Mutating a nanobody against a DUF5331 protein

The target was a DUF5331 domain-containing protein from Chroococcales: MSNFEELKATLKEKWLSYYEHNRSWINEMLENTKSWVEISDDGYRPSSYLIIGAISVLEPNLRNWLIPFCELNSEEDSIIKVLGLDFDPEKELEKRAKEASNSQNSQSDPYLEEIRKQNQN

The binder began as this nanobody, numbered sequentially along its chain: QVQLQESGGGLVQTGGSLRLSCKASGRLSLRDRMAWSRQAPGKQREFVASIKLLSGKTYYSGSVKGRFTVSRDNAKETVYLQMNDLKPEDSAVYYCAAEARLYGGGGLYEPTYWGRGTQVTVSS

Predicted complex (target, then binder):
């Protein structure tokens, strides 16, 4: 995995964690400022400026890439695409929650299995 | 929670025009979609038109494309359906729907809220 591919994977995890903990005020702000960005799968994400601002603090190593990205890309949305962050964070969080639930269901937990059996009548 | 109130239905002659309105009360998001559906007696409810609130992008069923126009006024939280060149087969109860995107502790939840409907009758 290249250093850039490692950076993108790290940014995705840091961005999702940040979004998950801050979604209530972020969503309120984006609604009031109309700063949602629609993406190709009928999803929505925060404005690129919000994302860049957050990740630049969360990952200091990003600065080694931001200067050339800004010089080569005049469009902030293109930077988000190159960084692998052009996705709906709510859809990604929902997907991960479903995968974690399926994994817990397929791994036997005796207490949870007993409770589930009792509720099935 | 979103409550929807349709208005503008009535009796109109074939070839005539009618404009329906749907006022939303409660909180809509720009990420929401609004839609119009209709149901004639003895038939299943069918899709008519929808609009994405942020972009204004519209979608139409084949039976109404070119005759009906959906639009929105986000400041008034209102969606409109302009119906031109009406035909007797357009007679139905027209329902407004809000296809919400809600976010809670369990993730994304996409309920549909329905209005009570408004009657449109197209006479021969």
């Amino acid at each position: 995995m290249s250093n850039f591919e490692e950076l993108k994977a790290t940014l995705k995890e840091k961005w999702l964690s940040y979004y998950e903990h801050n979604r209530s005020w972020i969503n309120e702000m984006l609604e009031n400022t109309k700063s949602w960005v629609e993406i190709s799968d009928d999803g929505y994400r925060p404005s690129s400026y919000l994302i860049i601002g957050a990740i630049s603090v969360l990952e200091p190593n990003l600065r080694n890439w931001l200067i050339p990205f800004c010089e080569l890309n005049s469009e902030e949305d293109s930077i988000i695409k190159v960084l692998g962050l052009d996705f709906d964070p709510e859809k990604e969080l929902e997907k991960r929650a479903k995968e974690a639930s399926n994994s817990q269901n397929s791994q036997s937990d005796p207490y949870l299995e007993e409770i589930r059996k009792q509720n099935q009548n | 929670q979103v409550q929807l109130q349709e208005s503008g239905g009535g009796l109109v002659q074939t070839g005539g025009s009618l404009r329906l309105s749907c006022k939303a009360s409660g909180r809509l998001s720009l990420r929401d979609r609004m839609a119009w559906s209709r149901q004639a007696p003895g038939k299943q409810r069918e899709f008519v038109a929808s609009i994405k609130l942020l972009s204004g992008k519209t979608y139409y069923s084949g039976s109404v494309k070119g005759r009906f126009t959906v639009s929105r006024d986000n400041a008034k939280e209102t969606v409109y359906l302009q119906m031109n060149d009406l035909k007797p087969e357009d007679s139905a109860v027209y329902y407004c729907a809000a296809e919400a995107r809600l976010y809670g502790g369990g993730g994304l939840y996409e309920p549909t809220y329905w209005g009570r409907g408004t009657q449109v009758t197209v006479s021969s």

All structures and effects on binding described here were computed, not measured.

The first mutant combined R27N, S29G and L30D in CDR1 with R101Y in CDR3. The binder's Arg27 had formed a salt bridge with target Glu28, while Ser29 and the Leu30 backbone hydrogen-bonded to target Glu31. Leu30 also rested against the target's Glu31 and Lys34, and Arg101 met its Tyr44 and Asp88. Predicted binding was far worse, with no reliable placement of the nanobody, so the starting sequence remained the working design. Removing two arginines and adding an aspartate probably suited this acidic surface poorly.

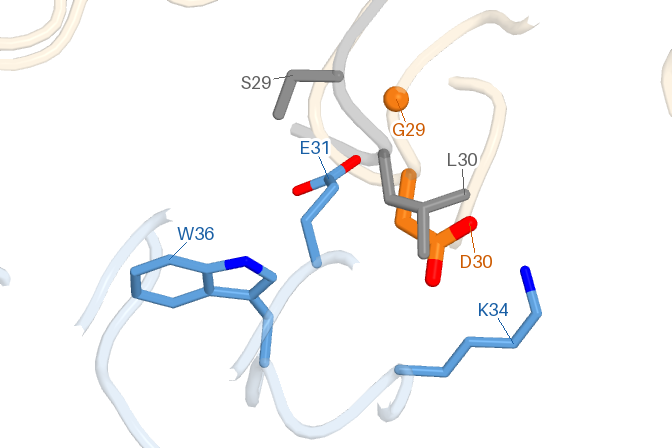
L30D and S29G, with old side chains in gray, new ones in orange, and target Glu31, Lys34 and Trp36 in blue. Only one of the repeated predictions is pictured each time, with dashes for its possible hydrogen bonds; a bond that most other predictions lack is treated as absent in the text.

Next came L30I, R31T, S55H and L108D. Besides Leu30, these replaced Arg31, which lay against target Trp36 and Tyr44, Ser55, which grazed target Glu38, and Leu108, which touched target Glu94. The modelled interaction became much weaker, and no dependable complex emerged. Lost packing on the aromatic pair may have contributed, though no single mutation could be blamed.

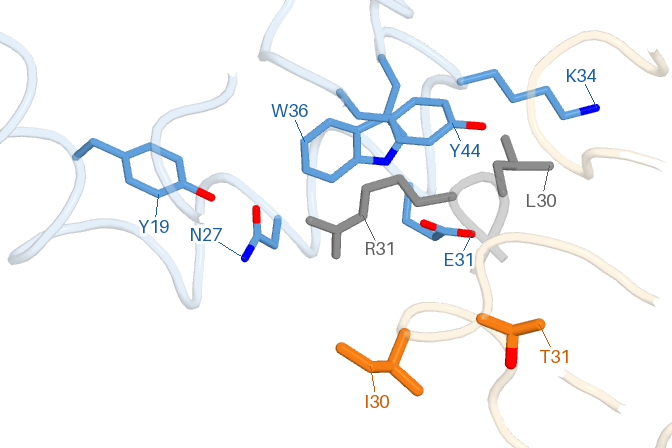
L30I and R31T overlaid on the earlier pose, near target Glu31, Lys34, Trp36 and Tyr44.

G105K and P111E changed two CDR3 residues that had no consistent contact with the target. This mutant was predicted to bind about as well as before and was set aside. The nanobody shifted, but neither new side chain found a partner.

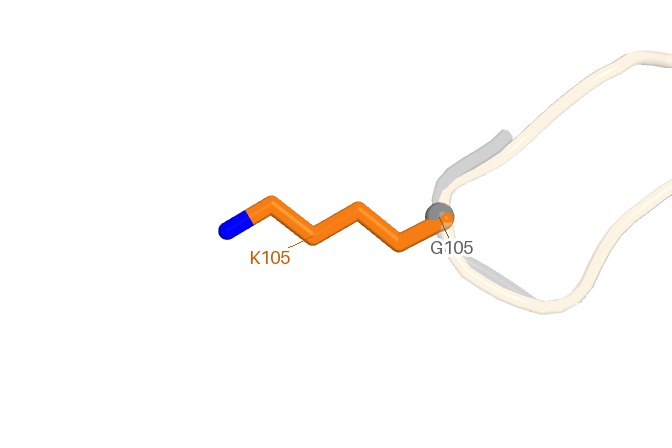
G105K, with the earlier binder overlaid on the new pose.

L28Y enlarged a CDR1 leucine that only brushed target Glu31. The nanobody was predicted to bind far more weakly, and its position became uncertain. So faint a contact did not explain this; perhaps the leucine helped shape the loop.

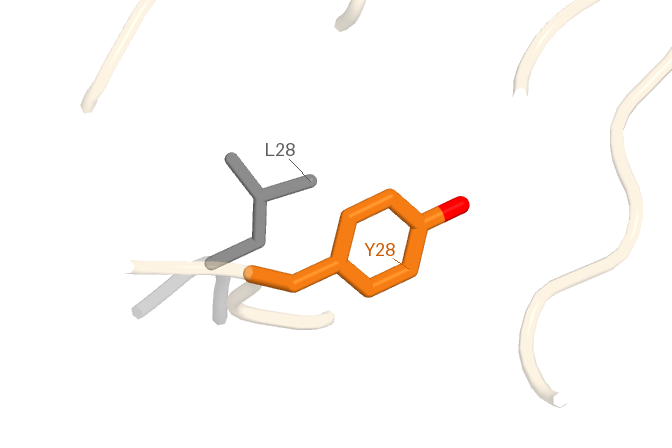
L28Y overlaid on the earlier pose.

Another mutant joined G56D in CDR2 to E99I, G105K and T112I in CDR3. None of the original residues had engaged the target steadily. It was predicted to bind better, and all four mutations entered the working design. Ile99 now lay against target Leu112, and the binder's Ile112 against target Tyr111 and Leu112. Elsewhere, binder Ser37 hydrogen-bonded to target Tyr111, Glu110 touched target Leu112, and Arg101 gained a salt bridge with target Asp42. The isoleucines plausibly offered a nonpolar surface to the target's C-terminal stretch, although their effect was not isolated.

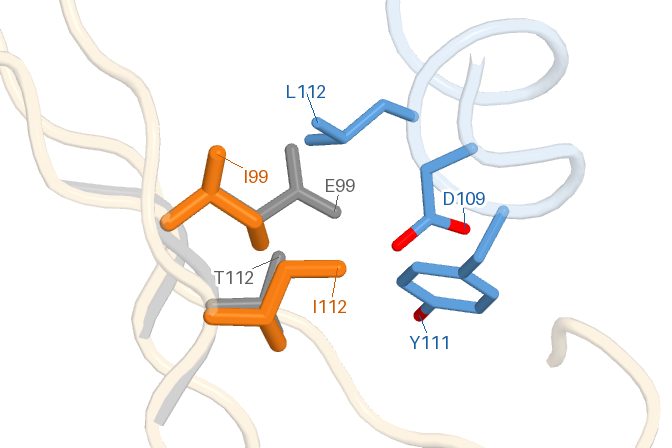
T112I and E99I near target Asp109, Tyr111 and Leu112, with the earlier binder overlaid on the new pose.

L102Y replaced a CDR3 leucine with no lasting target contact. The modelled interaction hardly changed, and leucine stayed. Binder Ser55 picked up a hydrogen bond to target Glu38, but the tyrosine itself remained unengaged, which may be why it mattered little.

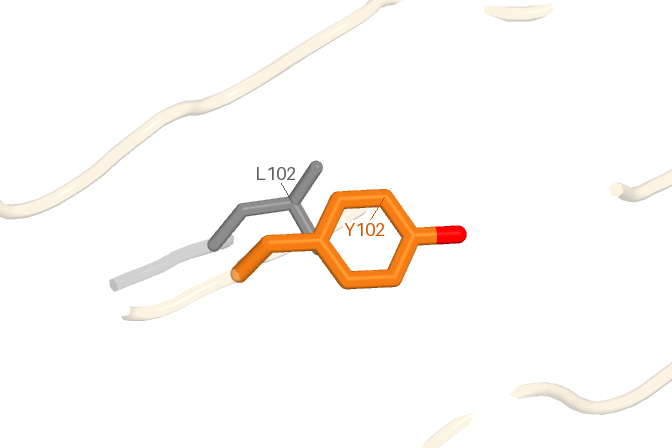
L102Y in the binder's CDR3.

R31L and L108E were tried together. Arg31 had leaned on target Trp36 and Tyr44, and Leu108 had a backbone hydrogen bond with target Glu94. The pair was predicted to bind much worse, leaving no trustworthy structure. Leucine lacks arginine's reach and its flat, charged tip, which suits aromatic rings, and a glutamate near target Glu94 might have been repelled.

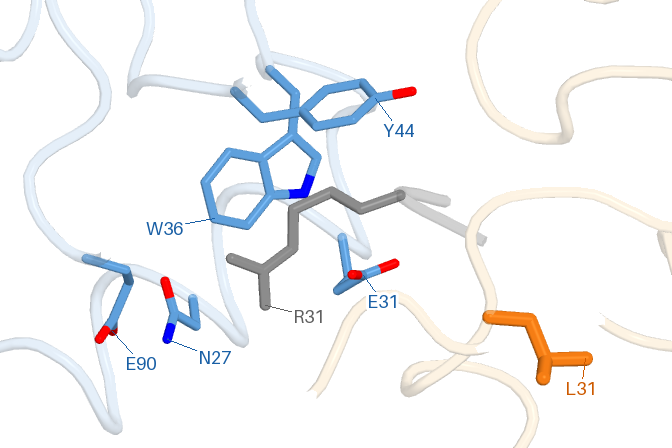
R31L overlaid on the earlier pose, near target Glu31, Trp36, Tyr44 and Glu90.

Then came R27Y, R31E, R33N and Y103N. The three CDR1 arginines had respectively engaged the target's Glu28, its Trp36 and Tyr44, and its Asp42 and Ile115, while binder Tyr103 touched target Glu90. Predicted binding weakened sharply, and the nanobody could not be placed with confidence. The likely trouble was a positive loop turned negative opposite acidic residues, though losing the tyrosine may have added to it.

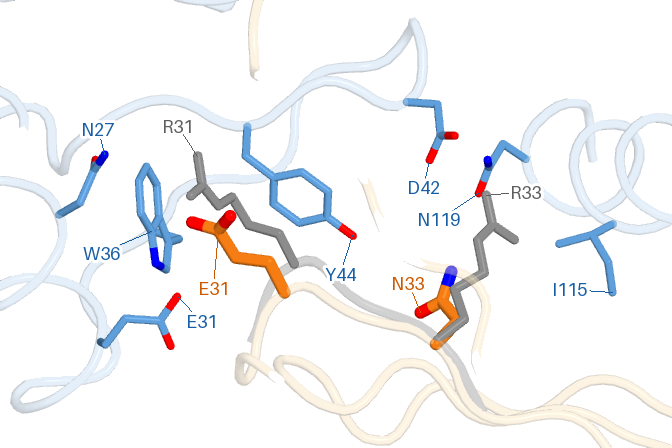
R33N and R31E overlaid on the earlier pose, near target Trp36, Asp42, Tyr44 and Ile115.

R31I changed only the arginine lying on target Trp36 and Tyr44. This mutant was predicted to bind far more weakly, again without a credible pose. Here the loss could be assigned to one position. Hydrophobic bulk was apparently no substitute for arginine's length and possible cation–π attraction, a reading consistent with the earlier mutants carrying threonine, leucine or glutamate there.

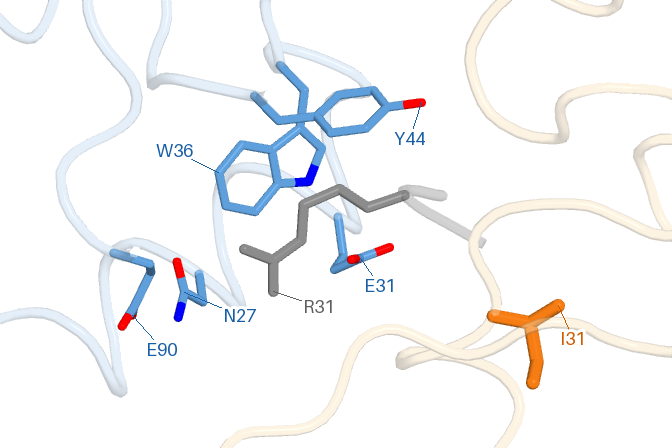
R31I overlaid on the earlier pose, near target Glu31, Trp36, Tyr44 and Glu90.

R27G and S50A altered the arginine paired with target Glu28 and a CDR2 serine hydrogen-bonded to target Gln118. The modelled interaction got weaker, and neither mutation was kept. Both small replacements lost touch with the target, and further contacts disappeared, including those of binder Leu30 with target Trp36 and binder Arg101 with target Asp42. One or both original residues may have steadied the wider interface.

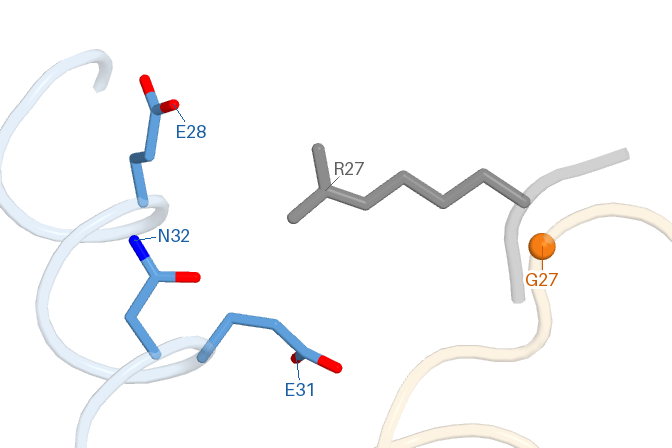
R27G beside target Glu28, Glu31 and Asn32.

R101Y was next paired with the reversion I112T. Arg101 had contacted target Asp42 and Tyr44 while sitting near the like charge of target Lys91, and Ile112 had touched target Tyr111 and Leu112. Predicted binding was about the same, so the working design stood. In a shifted pose, Tyr101 lay against target Tyr44 and hydrogen-bonded to target Asp88, whereas Thr112 disengaged and other contacts with the target's C-terminal stretch fell away. Tyrosine seemed a workable substitute here, although opposing effects of the two mutations could have cancelled.

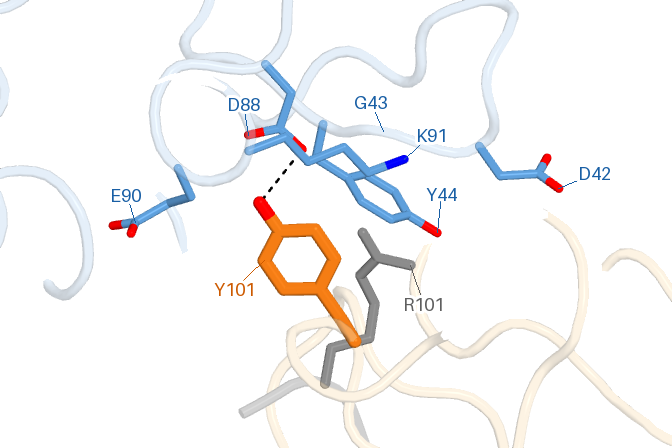
R101Y among target Asp42, Tyr44, Asp88 and Lys91.

S55K and A100L changed a CDR2 serine at the fringe of target Glu38 and a CDR3 alanine with no regular partner. The mutant was predicted to bind more tightly and became the working design. Neither new residue held a steady target contact, so the contacts left the gain unexplained. Longer-range attraction between lysine and the acidic surface was one possibility, and a better-supported CDR3 another.

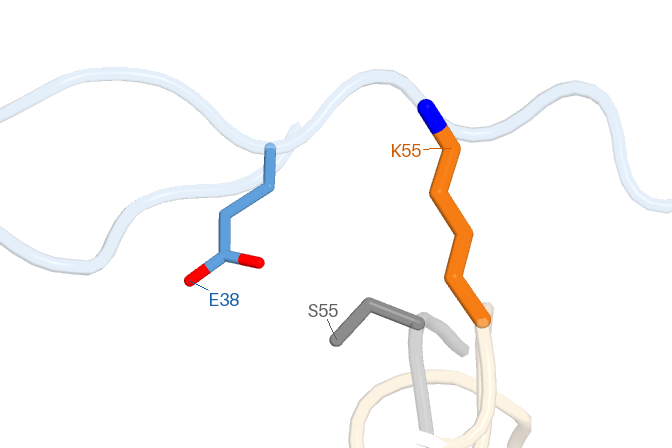
S55K near target Glu38.

R27M and R101G removed the arginine that met target Glu28 and the one that met target Asp42 and Tyr44. Binding was predicted to be worse. Neither replacement engaged the target, and a new backbone hydrogen bond between binder Gly104 and target Glu90 apparently could not compensate. The lost salt bridges were a likely cause, and glycine, unlike tyrosine, offered nothing to lay against target Tyr44.

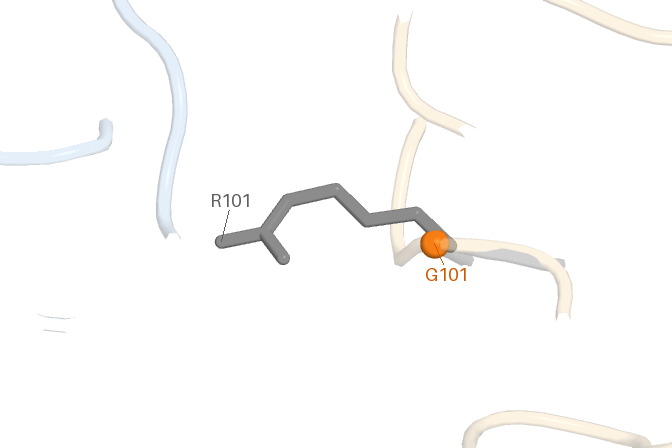
R101G, with the earlier binder overlaid on the new pose.

L54N exchanged the CDR2 leucine resting on target Trp36 and Tyr44 for a polar residue of similar size. The modelled interaction grew far weaker. Asn54 still reached Tyr44 but no longer Trp36. An amide probably covered these rings less well than leucine and was more costly to shield from water.

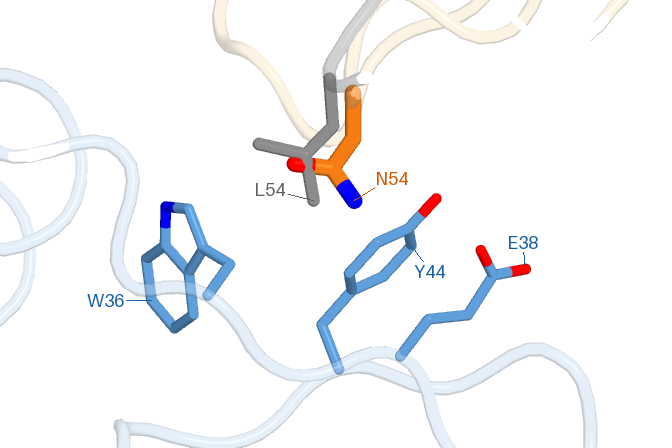
L54N near target Trp36, Glu38 and Tyr44, with the earlier binder overlaid on the new pose.

S29L and G104L replaced the serine hydrogen-bonded to target Glu31 and a glycine that skimmed target Glu94. This mutant was predicted to bind more weakly. Leu29 touched Glu31 without the hydrogen bond, and Leu104 found no stable partner. A hydroxyl presumably suited the carboxylate better, though losing the glycine could also have strained CDR3.

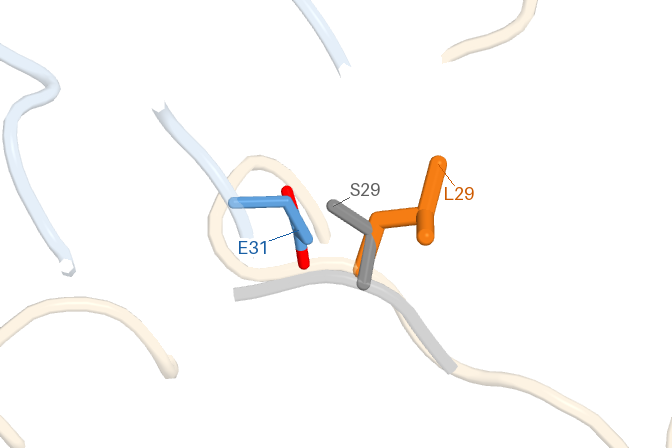
S29L beside target Glu31, with the earlier binder overlaid on the new pose.

P111E was then tried alone, at a CDR3 proline that still had no steady target contact. The nanobody was predicted to bind better, and the mutation joined the working design. Glu111 made no persistent contact either, but binder Leu54 now reached target Lys34, and Arg101 no longer sat close to target Lys91. The benefit was probably indirect, perhaps through loop shape. It may also have depended on the intervening mutations, since P111E with G105K had made little difference to the starting nanobody.

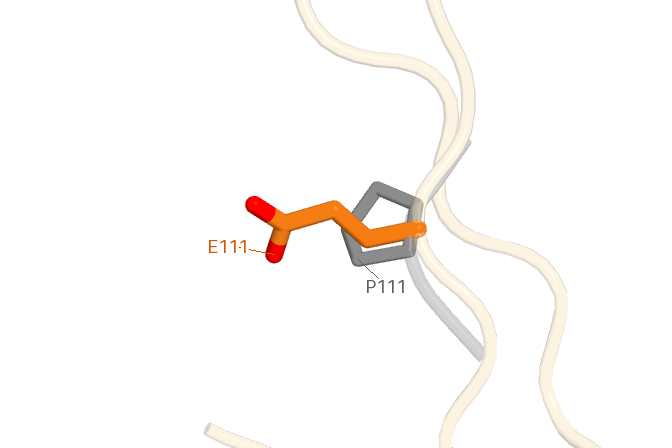
P111E in the binder's CDR3.

R33G removed a CDR1 side chain that formed a salt bridge with target Asp42. The modelled interaction weakened, and arginine was retained. Glycine made no steady contact, binder Arg101 lost its own salt bridge to Asp42, and binder Leu30 and Lys52 lost packing against target Trp36 and Glu38. Arg33 thus seemed to help hold other interface residues in place.

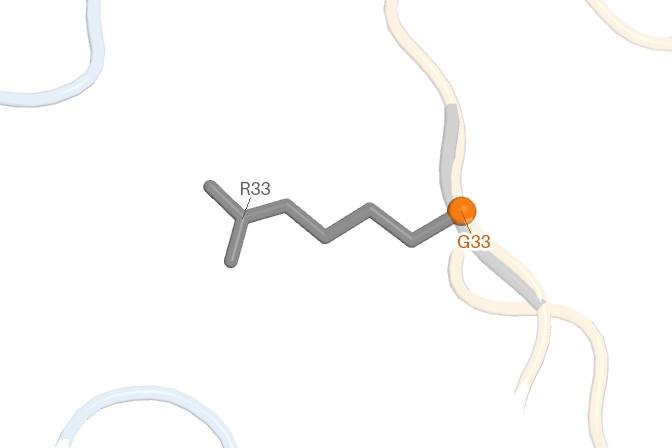
R33G, with the earlier binder overlaid on the new pose.

The best design overall carried S55K, G56D, E99I, A100L, G105K, P111E and T112I. It had a confidently modelled interface and was predicted to bind far better than the starting nanobody: QVQLQESGGGLVQTGGSLRLSCKASGRLSLRDRMAWSRQAPGKQREFVASIKLLKDKTYYSGSVKGRFTVSRDNAKETVYLQMNDLKPEDSAVYYCAAILRLYGKGGLYEEIYWGRGTQVTVSS

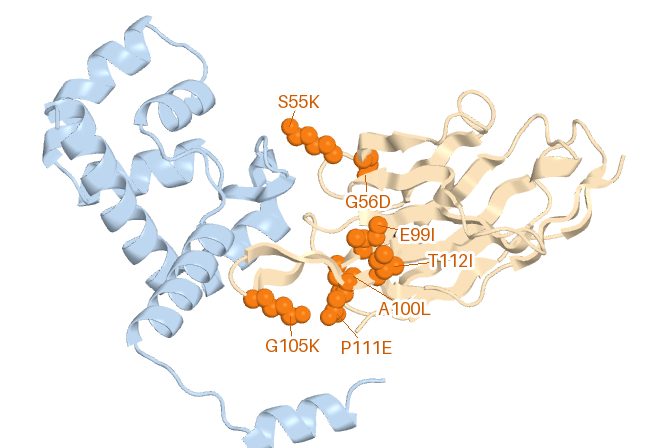
The whole final complex, with the target in pale blue, the binder in pale orange and the mutated side chains as orange spheres.

Taken together, the predictions favored a binder that covered the target's Trp36 and Tyr44 and met the surrounding acidic residues with positive charge. The clearest preferences at the aromatic pair were arginine at binder position 31 and nonpolar leucine at 54, with Leu30 alongside. Around them, binder Arg27 paired with target Glu28, Ser29 and the Leu30 backbone hydrogen-bonded to target Glu31, and Lys52 paired with target Glu38. Arg33, Lys52 and Arg101 converged on target Asp42, with position 101 apparently suited to a side chain large enough to lie on target Tyr44. Binder Tyr103 covered target Asp88, Glu90 and Lys91, and Leu108 also touched that lysine.

The predictions argued against stripping out the CDR1 arginines, making binder position 54 polar or putting tyrosine at 28, and, less certainly, against losing the hydroxyl at 29. None of the retained mutations made a steady target contact in the final model, not even the isoleucines that had once met the C-terminal stretch. What the predictions favored was keeping the charged and aromatic-facing residues intact while adjusting the CDR2 and CDR3 positions around them.